# Mutating a nanobody against FliW

The surface covered by this nanobody on FliW, a flagellar assembly factor from Actinomycetes, consisted of hydrophobic strand residues and several loops. Every structure and binding outcome here was computed; nothing was measured.

Target sequence: MSAATPETADVPVTEPAAVLTFLDPPPGLGHLDRFALTPIDGAGQLFTLRSVDSPETRLFLLDPEPFFPDYHPHLAAETLSRLGLDTAEQQPATVLVVVHPATEDHPHTANLLAPVVINPATAMAVQTLLEGDDWPLRAPLNAA

Starting nanobody: EVQLVESGGGLVQAGGSLRLSCVASGIKSMTGFMAWYRQPPGNERDWVATILGSYITYADSVKGRFTVSRDNAKNTLYLQMNSLEPEDTATYYCWDIFRDIWGQGTLVTVSS

Modelled complex:
Amino acid sequence: MSAATPETADVPVTEPAAVLTFLDPPPGLGHLDRFALTPIDGAGQLFTLRSVDSPETRLFLLDPEPFFPDYHPHLAAETLSRLGLDTAEQQPATVLVVVHPATEDHPHTANLLAPVVINPATAMAVQTLLEGDDWPLRAPLNAA
Amino acid sequence: EVQLVESGGGLVQAGGSLRLSCVASGIKSMTGFMAWYRQPPGNERDWVATILGSYITYADSVKGRFTVSRDNAKNTLYLQMNSLEPEDTATYYCWDIFRDIWGQGTLVTVSS
């Protein structure tokens, strides 16, 4: 036996938590607007976000709460309206942040400036750039 | 080439303990974002534990019985398994999350 977990041993037949439809393709990802969001852990902190149409395109998303408990970004009313989250009876938006994996030169970081905002009822999503200087593009996750 | 190799599996009686090792080669150090999964015979691969730096989470079924730790000098991730039950029988895998590299697995069989 040469390869243990290759193409046929996809044993977490892990169903994605959602297939997200982005209102606009995320910056830098061209025309791709449909992504499978799949939890990596059962506690729901870390996810892969993988393009349905181009599966080699993959990002990591993180629930920021355990790492940045003060992260409560103000989402623009237009963003909420586009997502269908502008009524009092809607569930709160799900907010996840992109993780930039560490290199030899820097630690893992989270993009707190441009969260991915999701309507959990519809799976519509957008990556939105927050206004102002409150949140960094590269917040360290792990200082060593 | 980066590789992960699990070891330490075997046959153990219920109530017993095992320590699994996951050794990384081809890199200077693990990134600290790793996971343990297990695949019971004939079933899907189940999440066991995740390490994200110092933040460690466990599946409810193993919480209090299993402990994850690291030895960065040896590029090794450990899974200490105590109070083993027959339901813990599975092939155990480590995963380097950001490199998307899985080990080949080590079989744990817990006999009643």

Numbering is sequential along each chain, without an antibody scheme. Initially, the binder's CDR3 lay against target I40, L46, F60 and V99, CDR1 met target H108, and CDR2 and the framework covered target I40 to A43, with CDR2 also reaching target F67. Each mutant was made from, and compared with, the best design so far, called the template.

## T57->N

The affinity of the CDR2 mutant T57->N was estimated to be close to the template's. Although the binder moved, asparagine rested against target A43 as threonine had, suggesting that either small polar residue would serve. The template was kept.

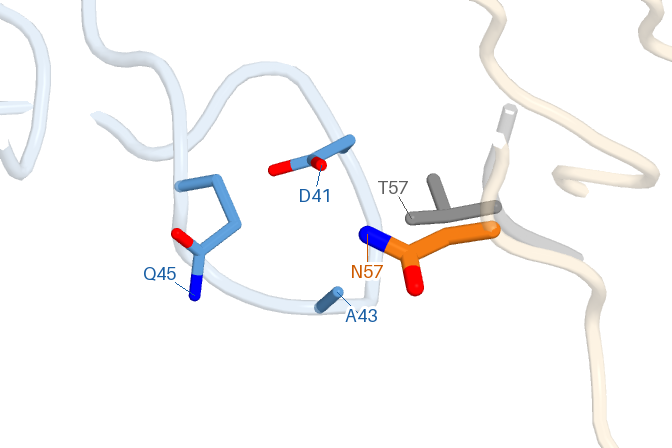
T57->N is shown near target D41, A43 and Q45, with the old side chain gray, the new one orange and target residues blue. Throughout, dashed lines are the polar contacts of just the one model drawn; only those that persist from model to model count as bonds in the text.

## I97->A

I97->A, in CDR3, was predicted to impair binding and was discarded. Isoleucine had nestled against target I40 and L46, whereas alanine only grazed target I40 and F60. The lone methyl group probably left this hydrophobic site underfilled.

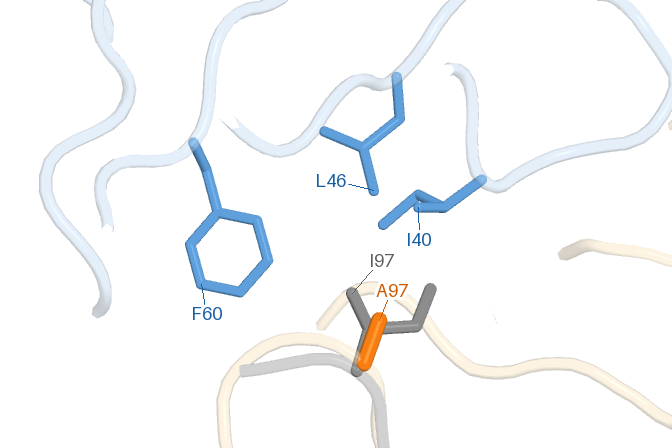
I97->A is shown with target I40, L46 and F60.

## T31->K and L52->P

The binder with T31->K in CDR1 and L52->P in CDR2 was expected to underperform the template, which stayed. Position 31 lost its backbone hydrogen bond to target H108, while proline kept leucine's contact with target F67 but missed target L46. Either loss could have mattered.

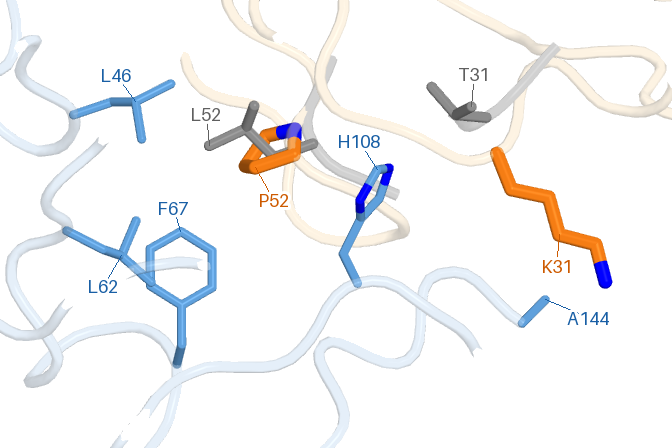
T31->K and L52->P are shown with target L46, L62, F67, H108 and A144.

## F33->I

Relative to the template, F33->I in CDR1 made a poorer predicted binder and was dropped. Isoleucine retained the contact with target H108 and added target L46, but the binder shifted, and its L52 and I97 both left that leucine. The flat phenyl ring may have seated the surrounding loops better.

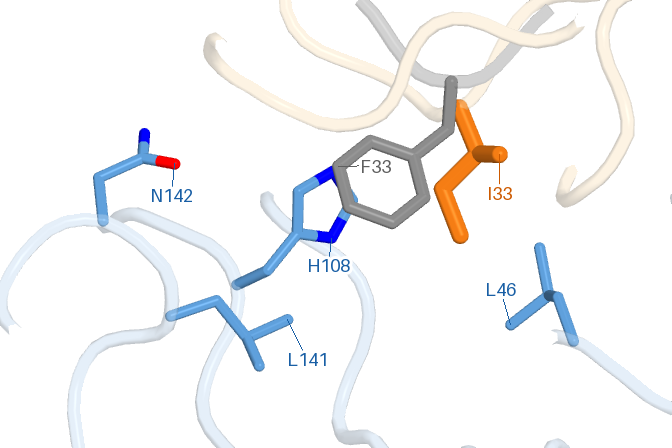
F33->I is shown with target L46, H108, L141 and N142.

## T50->W

According to the model, T50->W in CDR2 greatly decreased binding and was rejected. Threonine had sat against target D41, but the mutant could not be placed reliably. The large indole probably lacked room beside this loop.

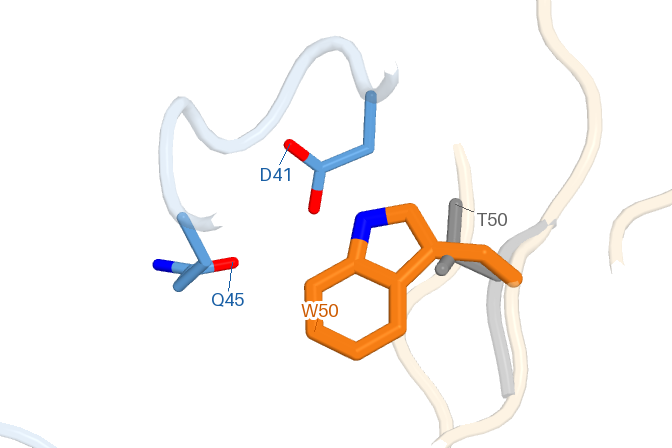
T50->W, laid onto the template's pose, is shown with target D41 and Q45.

## T50->H

Set against the template, the T50->H mutant showed inferior predicted binding, so threonine remained. The decline was smaller than with tryptophan, but the binding mode was again uncertain. Histidine can pair with an aspartate, yet its ring may also have been too bulky beside target D41.

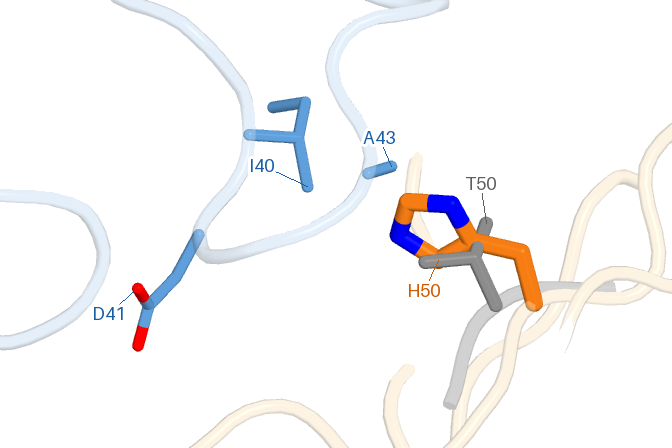
T50->H is shown with target I40, D41 and A43.

## I97->F

The affinity of the I97->F mutant was estimated to be far lower than the template's, and it was abandoned. No dependable complex emerged. Together with the alanine result, this suggested that the space by target I40 and L46 required a particular size and shape as well as hydrophobicity.

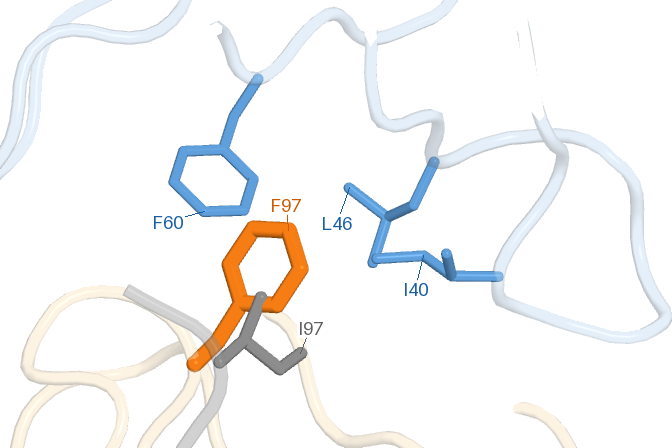
I97->F is shown with target I40, L46 and F60.

## G26->E and F98->M

G26->E in CDR1 with F98->M in CDR3 was predicted to improve binding, and this mutant became the template. Position 26 had no lasting target contact before or after. Methionine met the same target residues as phenylalanine, F60, V99, P101 and H108, while the binder shifted and its W102 reached target P12. A flexible side chain may have fitted this patch better, but neither mutation was tested alone.

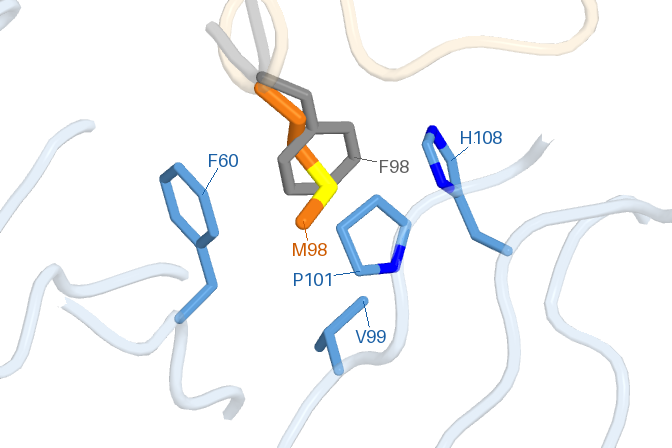
F98->M is shown with target F60, V99, P101 and H108.

## Y55->T

The binder with Y55->T in CDR2 was expected to fall short of the template and was set aside. Tyrosine had spanned target Q45, P66 and F67, whereas threonine reached only F67. The broad ring apparently covered surface that a short side chain could not.

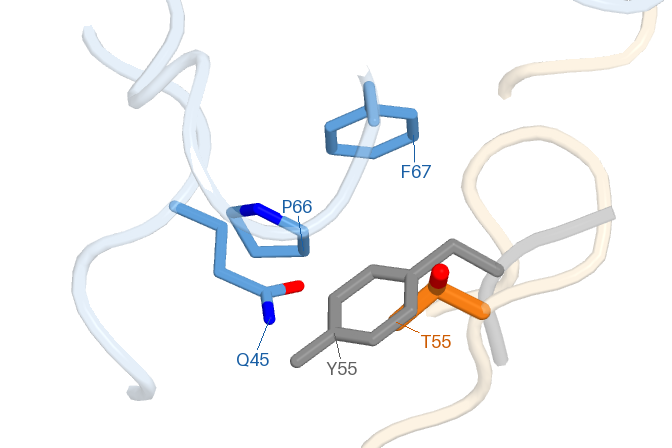
Y55->T is shown with target Q45, P66 and F67.

## I97->W and M98->F

Relative to the template, I97->W with M98->F made a far poorer predicted binder, with no trustworthy placement, and neither was kept. Phenylalanine at 98 had been accommodated in the starting design, so crowding of target I40 and L46 by tryptophan was the likelier, though unproven, cause.

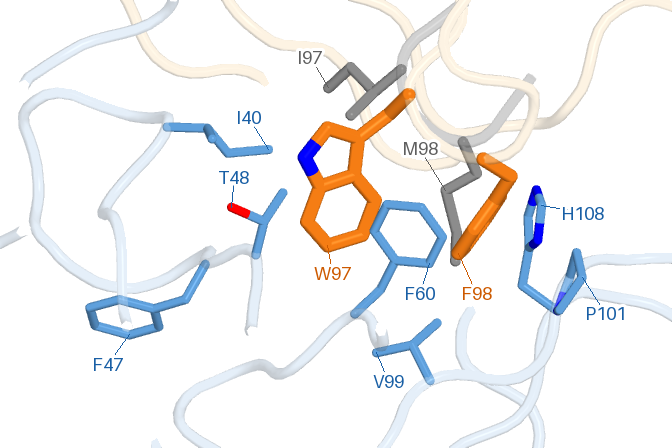
I97->W and M98->F are shown with target I40, F47, T48, F60, V99, P101 and H108.

## Y55->F and W95->Y

According to the model, Y55->F with W95->Y in CDR3 sharply decreased binding, so the template stood. One mutation removed the hydroxyl from the ring beside target Q45, P66 and F67; the other shrank the ring against target I40. Both looked conservative, but the complex was too uncertain to apportion blame.

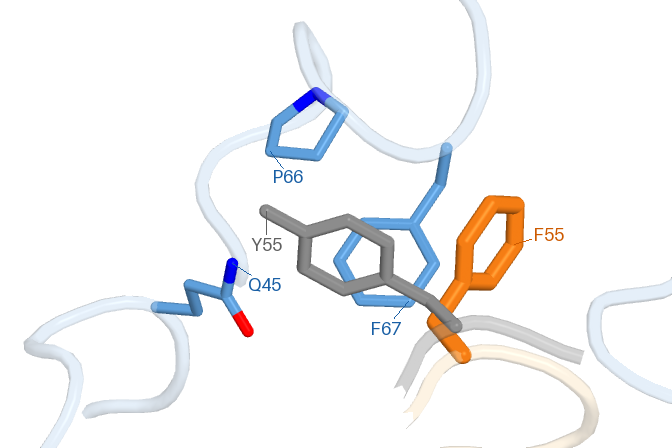
Y55->F is shown with target Q45, P66 and F67.

## K28->Q and L52->W

Set against the template, the mutant with K28->Q in CDR1 and L52->W showed far inferior predicted binding and was discarded. Lysine had touched target E104, and leucine target L46 and F67. With no credible pose, loss of a favorable charge could not be distinguished from crowding by tryptophan.

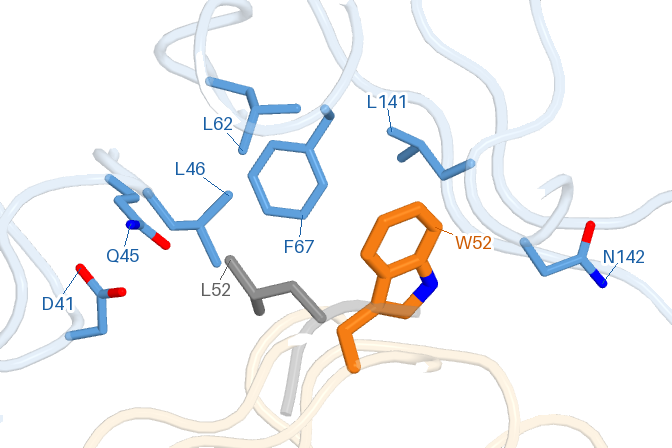
L52->W is shown with target D41, Q45, L46, L62, F67, L141 and N142.

## I97->L and D100->N

The affinity of the CDR3 mutant with I97->L and D100->N was estimated to be far below the template's, and it was dropped. Leucine preserved the contacts with target I40 and L46. Asparagine lost aspartate's hydrogen bond to the backbone of target A9 and only brushed target V11. That bond was the visible loss, although leucine's different branching could also have mattered.

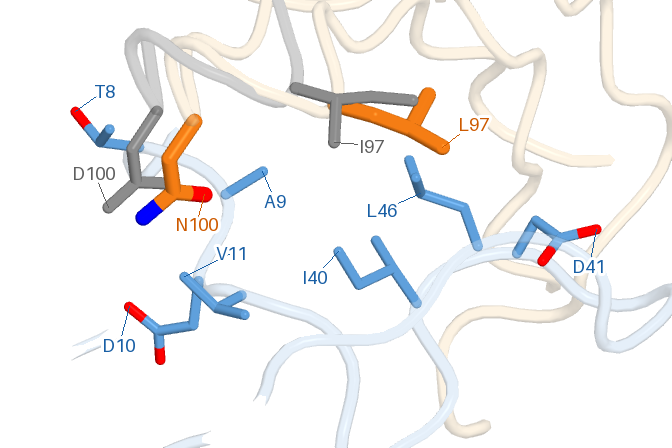
I97->L and D100->N are shown with target T8, A9, D10, V11, I40, D41 and L46.

## F33->H

F33->H was predicted to impair binding severely and was rejected. In this template, phenylalanine contacted target L46, H108 and L141, and its backbone hydrogen-bonded to H108. The mutant had no reliable pose. Since isoleucine had also fallen short, the site seemed to favor a ring that was nonpolar.

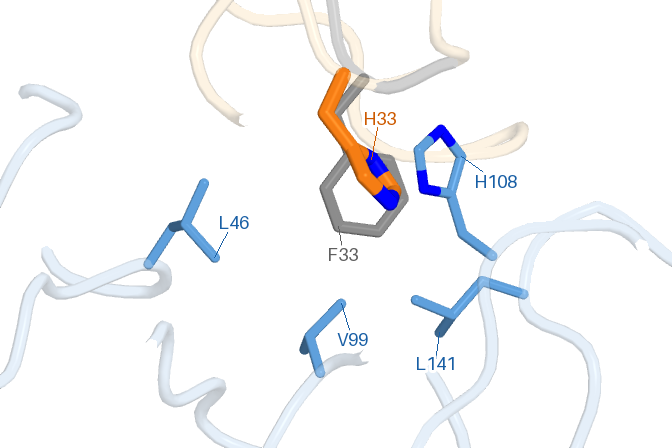
F33->H is shown with target L46, V99, H108 and L141.

## G53->I and S54->D

The binder with G53->I and S54->D in CDR2 was expected to outbind the template and replaced it. Glycine had merely skimmed target L141 and A143; isoleucine lay against both and against target F67. Aspartate only grazed target A143 and A144, where serine had rested on A144. Added hydrophobic burial plausibly explained the gain, although the mutations were not separated.

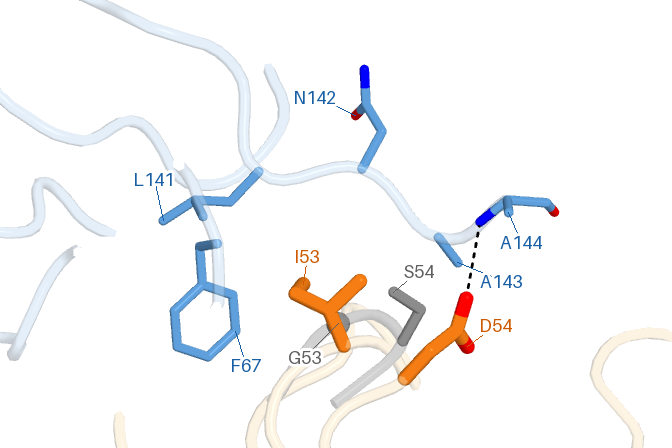
G53->I and S54->D are shown with target F67, L141, N142, A143 and A144.

## I53->L

Relative to the template, I53->L made a roughly equivalent predicted binder, and isoleucine stayed. Leucine kept target F67 and L141 and exchanged target A143 for N142, suggesting that this site tolerated either branching pattern.

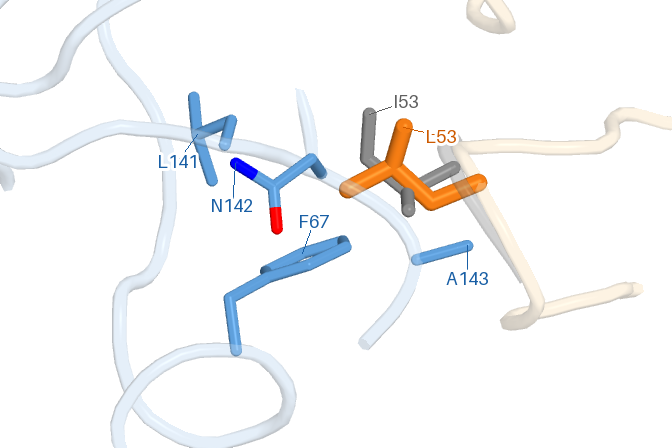
I53->L is shown with target F67, L141, N142 and A143.

## T50->D

According to the model, T50->D increased binding, and it was carried forward. Aspartate kept threonine's contact with target D41 and added hydrogen bonds to the backbone of target G42 and A43. These apparently outweighed both the nearby like charge of D41 and losses elsewhere, including the hydrogen bond from binder Y37 to target I40. Unlike tryptophan and histidine, aspartate was presumably compact enough to fit.

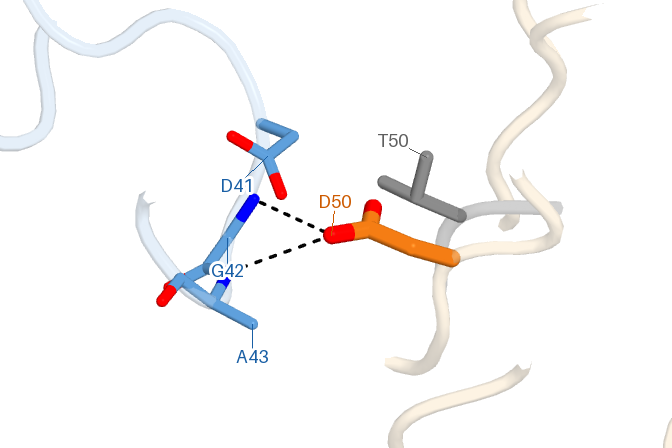
T50->D is shown with target D41, G42 and A43.

## What FliW asks of a binder

The best design carried G26->E, T50->D, G53->I, S54->D and F98->M. It had a confidently modelled interface and was predicted to bind far better than the starting nanobody.

Final nanobody: EVQLVESGGGLVQAGGSLRLSCVASEIKSMTGFMAWYRQPPGNERDWVADILIDYITYADSVKGRFTVSRDNAKNTLYLQMNSLEPEDTATYYCWDIMRDIWGQGTLVTVSS

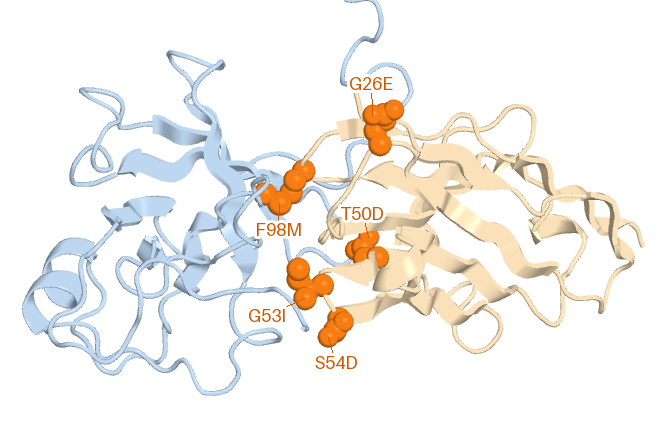
The final complex is shown with FliW pale blue, the nanobody pale orange and the mutated side chains as orange spheres.

The predictions favored closely fitted hydrophobic side chains over the target's strands: binder I97 against target I40 and L46, binder F33 against target L46, V99 and H108, and binder M98, introduced alongside E26, against target F60, V99 and P101. Around target F67, they favored tyrosine at binder position 55 and isoleucine or leucine at 53, in the company of D54. Beside target D41 to A43, they favored aspartate at binder position 50, accepting backbone hydrogen bonds, while position 57 took threonine or asparagine.

They disfavored bulky rings at binder positions 50 and 97, shortened side chains at 55 and 97, and isoleucine or histidine at 33. Binder L52, W95 and D100 were changed only in pairs, all predicted to weaken binding, so retaining them was the cautious choice.